# Designing a nanobody against an HxlR-type protein

The target was an HTH hxlR-type domain-containing protein from Lactobacillaceae.

Target sequence: MIENKKALSETNVITALSTLKGKWIIPILIQICAGNIHFGTLLRSVPNINPRSLAHSLKFLENEGVLQKEDCHTIPPKFAYHLTPKGNALKPILHALDDWTNDYH

Starting nanobody, numbered sequentially along the chain: QVQLVESGGGLVQAGGSLRLSCAASRSLPDSIVLGWYRQAPGKQRELVADITGDGYTSYADSVKGRFTIARDNAKNTAYLQMNSLKPEDTAVYYCNALDRNRAEETLWGQGTQVTVSS

A model of the two together, with the target as the first chain:
């Protein structure tokens, strides 16, 4: 008898991939992790992104519960984007995907 | 209610220039991205250029180096300077405003025709 501690859920894995599949999602998350948490710094740090794609991608990540938007209470208004606990839990997953790709090409 | 009004379209010969204006009916927050889309007959609408409230610009590859977007926040107006026009630039040009904080709110102008003859 082979002991199986935990079976994979097809639905859960596909749902996770659906969250990450957008063209700009992973690039944005990498830049958030690197400390580029404002709209303006994200525009400059994500290669080839335009303002509208950035706005839509940030809203998507907010709606997915991966990011939360903080009002910095400045004049003019400025917002910071922070990883939620759900978003922070993606970090080791992204590292594992990176490692897997490096190990097997 | 905010309205966007385009002007400056018309007929021009290839190699010529036009300047489009997009005037907003009232003051716009710094979070508003103003931009231009165009739609040629039988084709899908495409983003041409946009500009943030603090002046960051982005261009479609097909117009880079020929078109320049500018914004005068005091006048609530964006301008698209179109130089070295080609027949392929013939389209209806639409101004659009996106609130970057809401992402799902857009305002559209009614469009202005640009026709470039060979």

Nothing here was measured in a laboratory: all structures and binding effects are computed predictions.

## Candidate 1: position 34

With methionine in place of Leu34 in the nanobody's CDR1, predicted affinity was lower. Leucine had only grazed the target's Arg52, and methionine made no lasting target contact. The binder's Ala103 also lost a backbone hydrogen bond to the target's His56. With so little direct contact, the effect may have come through the nanobody's own packing.

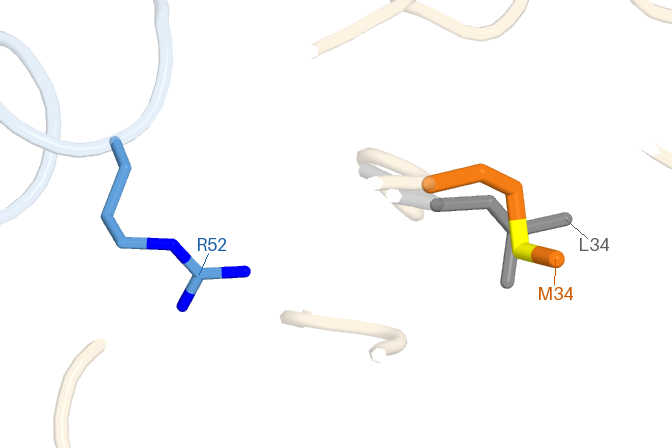
Methionine in place of Leu34 near Arg52, with the old side chain gray, the new one orange and target residues blue. Only one of the repeated predictions is pictured each time, with dashes for its possible hydrogen bonds; the text counts only contacts that most of the models share.

## Candidate 2: position 101

Aspartate in place of Asn101, in CDR3, was predicted to bind better and became the best design so far. Both residues lay against the target's Phe79 and made a backbone hydrogen bond to its Lys69. The new negative charge may have suited that lysine, although no salt bridge appeared. The gain came despite the loss of the bond between the binder's Ala103 and the target's His56.

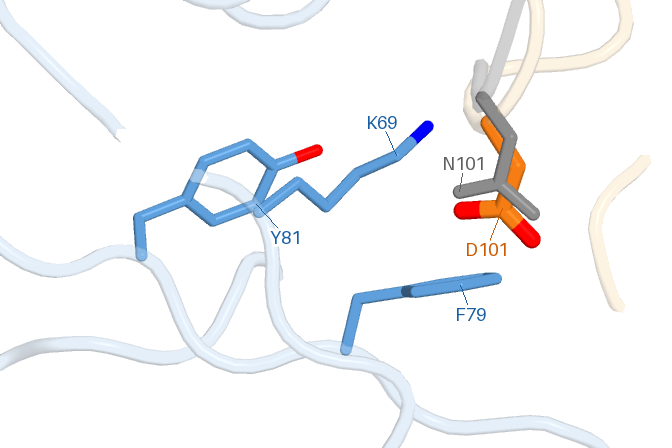
Aspartate in place of Asn101, with the target's Lys69, Phe79 and Tyr81.

## Candidate 3: position 96

Leucine in place of Asn96, in CDR3, gave much lower predicted affinity. Asparagine had rested against the target's Arg52 and hydrogen-bonded to it, while the variant could not be placed reliably on the target. Leucine is similar in size but has no polar side-chain atoms, so it probably left the arginine short of a partner.

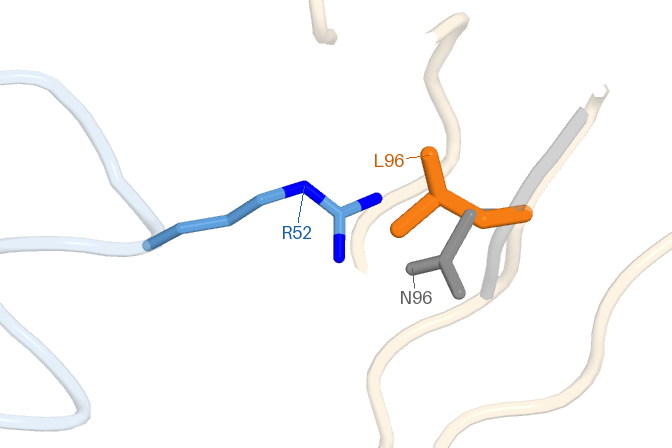
Leucine in place of Asn96, overlaid on the earlier pose beside the target's Arg52.

## Candidate 4: position 98

The candidate with alanine in place of Leu98 was predicted to bind far worse. This CDR3 leucine had leaned on the target's Arg52, and without it no trustworthy binding arrangement emerged. Arginine has a hydrocarbon stretch below its charged tip, and alanine was probably too small to cover it.

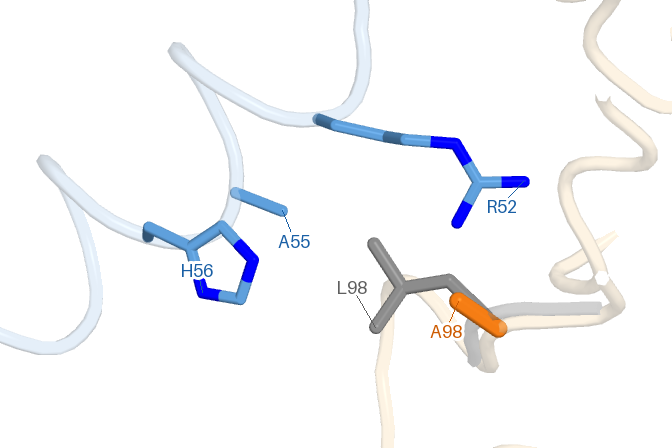
Alanine in place of Leu98, overlaid on the earlier pose with the target's Arg52, Ala55 and His56.

## Candidate 5: position 98

Phenylalanine in place of Leu98 raised predicted affinity and joined Asp101 in the best design so far. The ring kept the contact with the target's Arg52 and also reached Ala55 and His56 on the same helix. The binder's Val33 and Asn96 lost their backbone hydrogen bonds to Arg52, and Asn96 no longer nestled against it, though another hydrogen bond remained. Broader coverage of the helix apparently outweighed those losses.

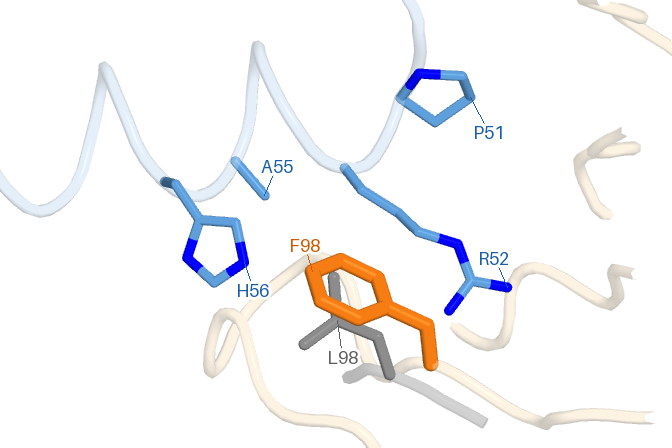
Phenylalanine in place of Leu98, with the target's Pro51, Arg52, Ala55 and His56.

## Candidate 6: position 96

Predicted affinity was far lower with phenylalanine in place of Asn96. Asparagine had still been hydrogen-bonding to the target's Arg52, and the variant had no dependable placement. Like leucine, phenylalanine cannot supply that side-chain bond, and its bulk may have added crowding.

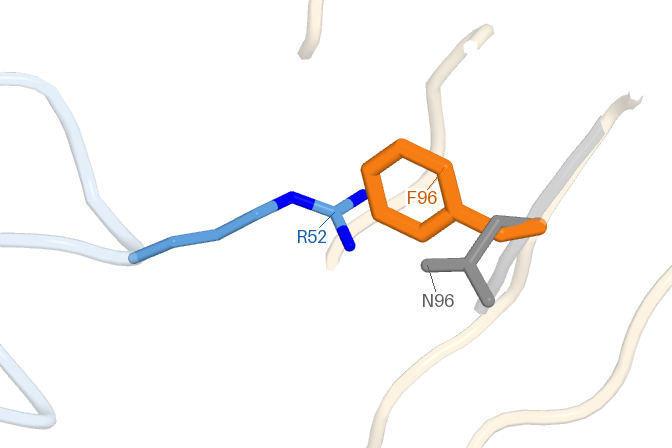
Phenylalanine in place of Asn96, overlaid on the earlier pose beside the target's Arg52.

## Candidate 7: position 54

Glutamate in place of Asp54, in CDR2, was predicted to bind worse. Aspartate had formed a salt bridge with the target's Arg44, whereas glutamate held no consistent contact. The charge was unchanged, so the extra carbon probably put the acidic group in a poorer position.

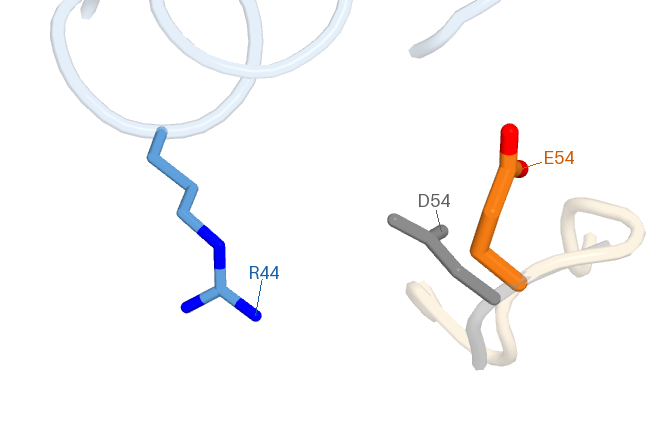
Glutamate in place of Asp54, with the target's Arg44.

## Candidate 8: position 50

With tryptophan in place of Asp50, in CDR2, predicted affinity fell sharply. Aspartate had sat against the target's Pro51 and Arg52, forming a salt bridge with the latter. The variant's position on the target was uncertain, plausibly because the large ring removed the charge and crowded a close-fitting site.

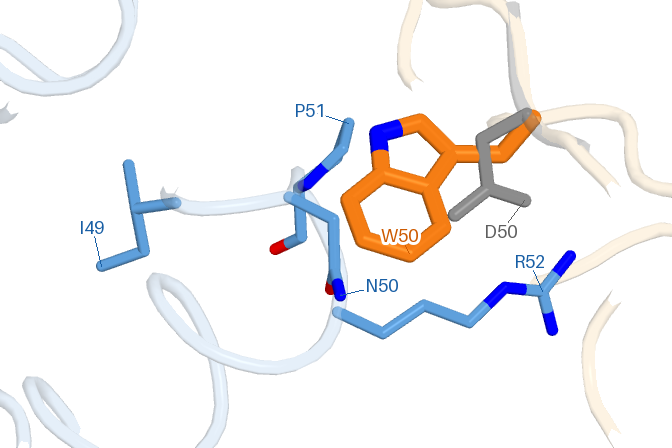
Tryptophan in place of Asp50, overlaid on the earlier pose with the target's Ile49, Asn50, Pro51 and Arg52.

## Candidate 9: position 56

Phenylalanine in place of Tyr56, in CDR2, left predicted affinity about the same, and tyrosine stayed. Both rings lay against the target's Leu43 and Arg44, and phenylalanine also touched Pro51. The ring seemed to do the work here, with little help from the hydroxyl.

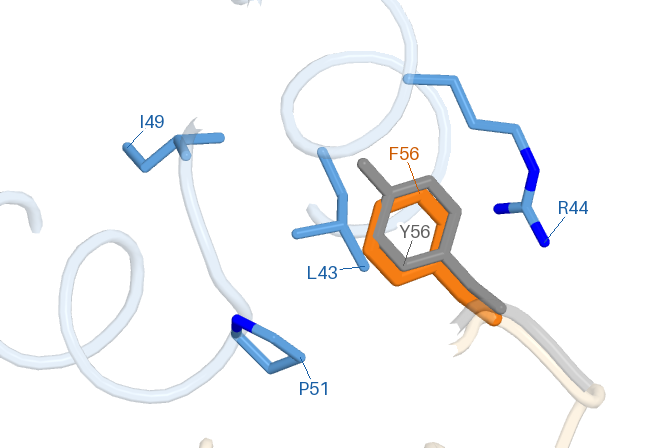
Phenylalanine in place of Tyr56, with the target's Leu43, Arg44, Ile49 and Pro51.

## Candidate 10: position 54

Histidine in place of Asp54 lowered predicted affinity. The salt bridge to the target's Arg44 disappeared, and no stable contact replaced it. Histidine is usually uncharged, which likely made it a poor substitute opposite arginine.

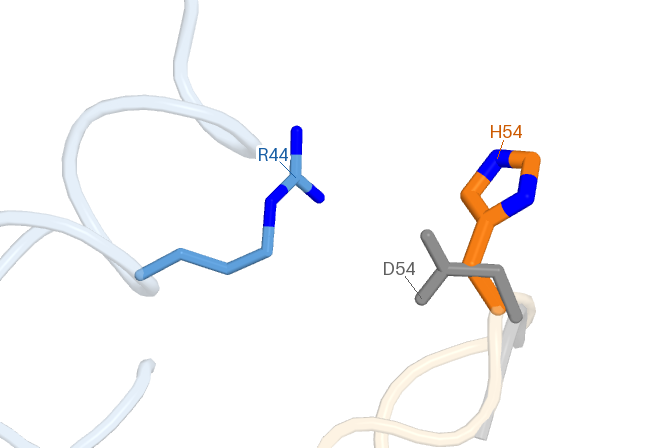
Histidine in place of Asp54, with the target's Arg44.

## Candidate 11: position 103

Valine in place of Ala103, in CDR3, was predicted to bind much worse. Like alanine, it touched the target's Ala55, His56 and Lys59, but contacts shifted elsewhere. The binder's Phe98 gained contact with Pro51, while its Tyr37 and Leu47 came away from Arg52 and its Asp50 lost the salt bridge. The branched side chain may have wedged the nanobody out of position.

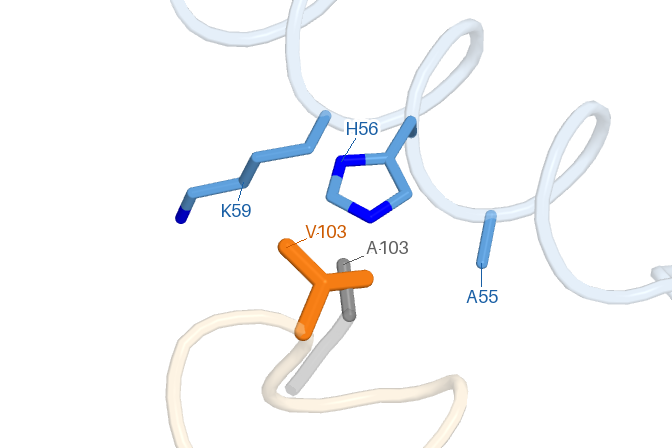
Valine in place of Ala103, with the target's Ala55, His56 and Lys59.

## Candidate 12: position 96

With aspartate in place of Asn96, predicted affinity was essentially unchanged, so the replacement was not kept. The hydrogen bond to the target's Arg52 became a salt bridge. Set beside the leucine and phenylalanine results, this suggested that a small polar partner mattered more than charge, perhaps because the binder's Asp50 already supplied one.

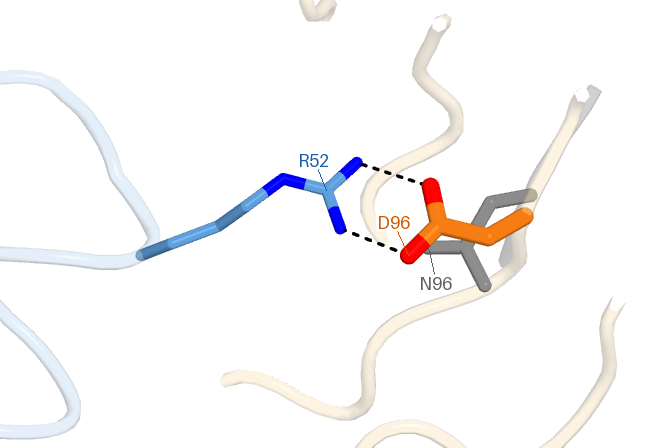
Aspartate in place of Asn96, with the target's Arg52.

## Candidate 13: position 35

Glutamine in place of Gly35, in CDR1, made predicted affinity far lower. Glycine had only brushed the target's Arg52, and the variant yielded no reliable complex. Having no side chain, glycine may have left room that the arginine needed.

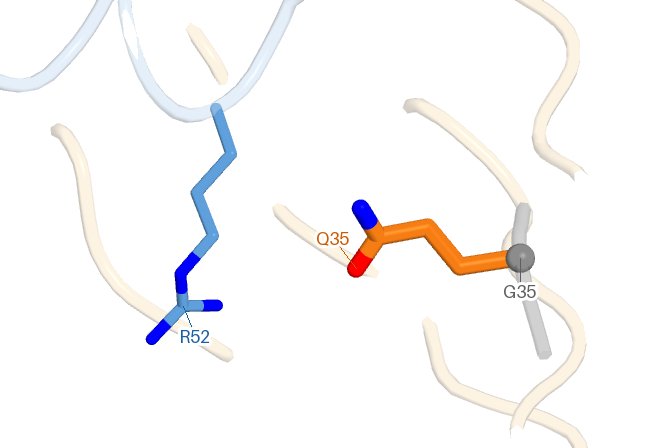
Glutamine in place of Gly35, overlaid on the earlier pose beside the target's Arg52.

## Candidate 14: position 58

Alanine in place of Ser58, in CDR2, was predicted to bind about as well, and serine was retained. Either residue rested against the target's Asn50, suggesting that the hydroxyl was dispensable.

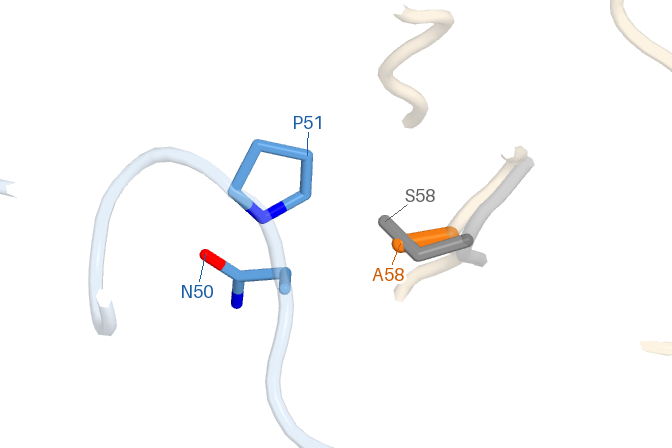
Alanine in place of Ser58, with the target's Asn50 and Pro51.

## Candidate 15: position 50

Predicted affinity was lower with glutamate in place of Asp50. Glutamate still touched the target's Pro51 but lost contact with Arg52, including the salt bridge. The binder's framework residue Leu47 also parted from that arginine. As at position 54, the longer acid seemed unable to reproduce aspartate's geometry.

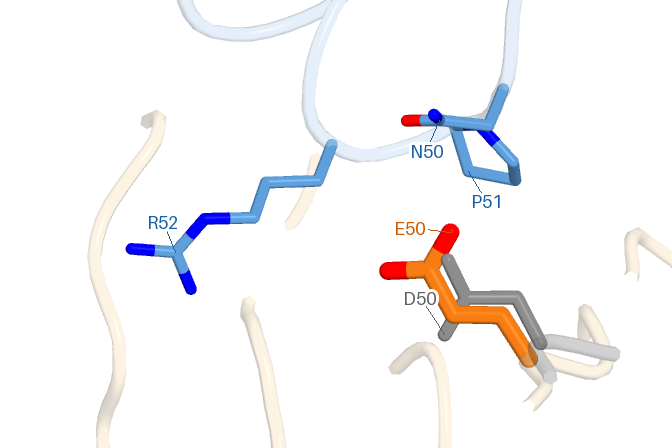
Glutamate in place of Asp50, with the target's Asn50, Pro51 and Arg52.

## Candidate 16: position 50

Glycine in place of Asp50 was predicted to bind far worse. It had no side chain to meet the target's Pro51 or pair with Arg52, and no convincing binding mode was found. Since glycine adds no bulk, crowding alone could not explain the results at this position, and the salt bridge itself probably mattered.

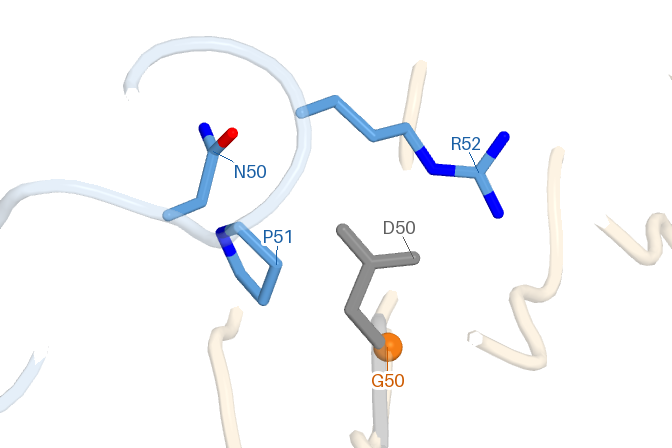
Glycine in place of Asp50, overlaid on the earlier pose with the target's Asn50, Pro51 and Arg52.

## Candidate 17: position 54

Arginine in place of Asp54 brought lower predicted affinity. It gave up the salt bridge to the target's Arg44 and made only glancing contact with Pro76. Like charges may have repelled, but the lost bridge was the feature it shared with glutamate and histidine.

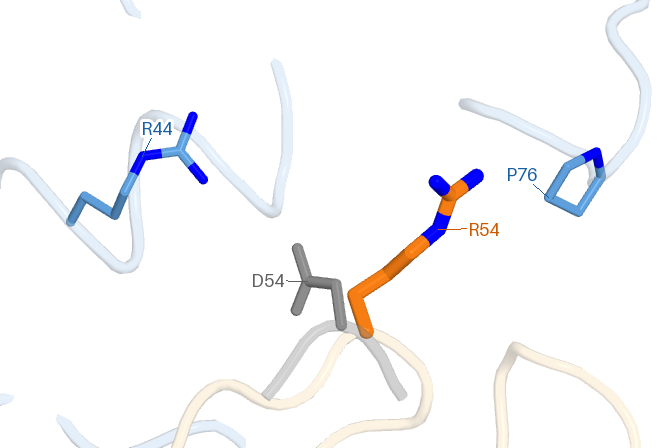
Arginine in place of Asp54, with the target's Arg44 and Pro76.

## Candidate 18: position 101

Asparagine in place of Asp101, a return to the starting residue, was predicted to bind worse. The backbone hydrogen bond to the target's Lys69 and the contact with its Phe79 both persisted, so the contacts did not explain the drop. Aspartate's predicted advantage, possibly electrostatic, thus held with either leucine or phenylalanine at position 98.

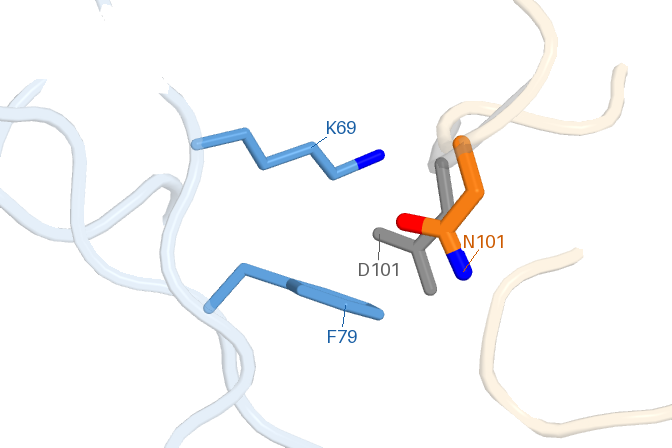
Asparagine in place of Asp101, with the target's Lys69 and Phe79.

## Candidate 19: position 58

With glutamate in place of Ser58, predicted affinity was much lower. Contact with the target's Asn50 survived, but the binder's Leu47 lost touch with Arg52 and its Asp101 lost the backbone bond to Lys69. Given that alanine was tolerated, glutamate's size or charge may have shifted the whole nanobody.

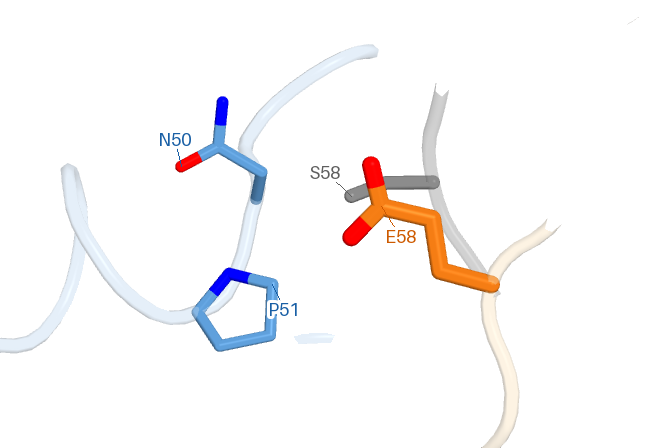
Glutamate in place of Ser58, with the target's Asn50 and Pro51.

## The best design and what the target wants

Candidate 5 was the best overall, combining aspartate in place of Asn101 with phenylalanine in place of Leu98. It was predicted to bind far better than the starting nanobody, with a confidently modelled interface.

Final sequence: QVQLVESGGGLVQAGGSLRLSCAASRSLPDSIVLGWYRQAPGKQRELVADITGDGYTSYADSVKGRFTIARDNAKNTAYLQMNSLKPEDTAVYYCNAFDRDRAEETLWGQGTQVTVSS

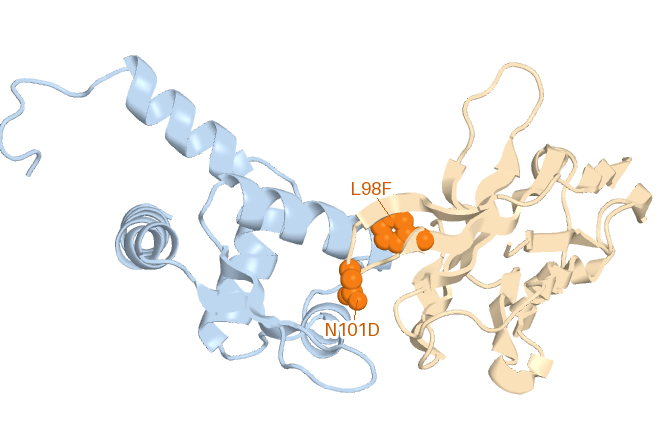
The whole final complex, with the target pale blue, the binder pale orange and the side chains that differ from the start as orange spheres.

The predictions favored a binder built around the target's Arg52. In the final model, the nanobody's Asp50 and Glu105 formed salt bridges with it, Asn96 hydrogen-bonded to it, and Tyr37, Leu47 and Phe98 lay against it. Of the residues tried, position 50 preferred aspartate, position 96 a small polar side chain, and position 98 an aromatic ring that also reached the target's Ala55 and His56.

Farther out, the predictions favored aspartate at binder position 54, opposite the target's Arg44, and at 101, near its Lys69. Either tyrosine or phenylalanine served at 56, against the target's Leu43 and Arg44.

They argued against lengthening Asp50 or Asp54 even to glutamate, putting hydrophobic residues at 96, shrinking 98, or trading Leu34 for methionine. They also favored keeping the binder's small residues small: glycine at 35, serine or alanine at 58, and alanine at 103.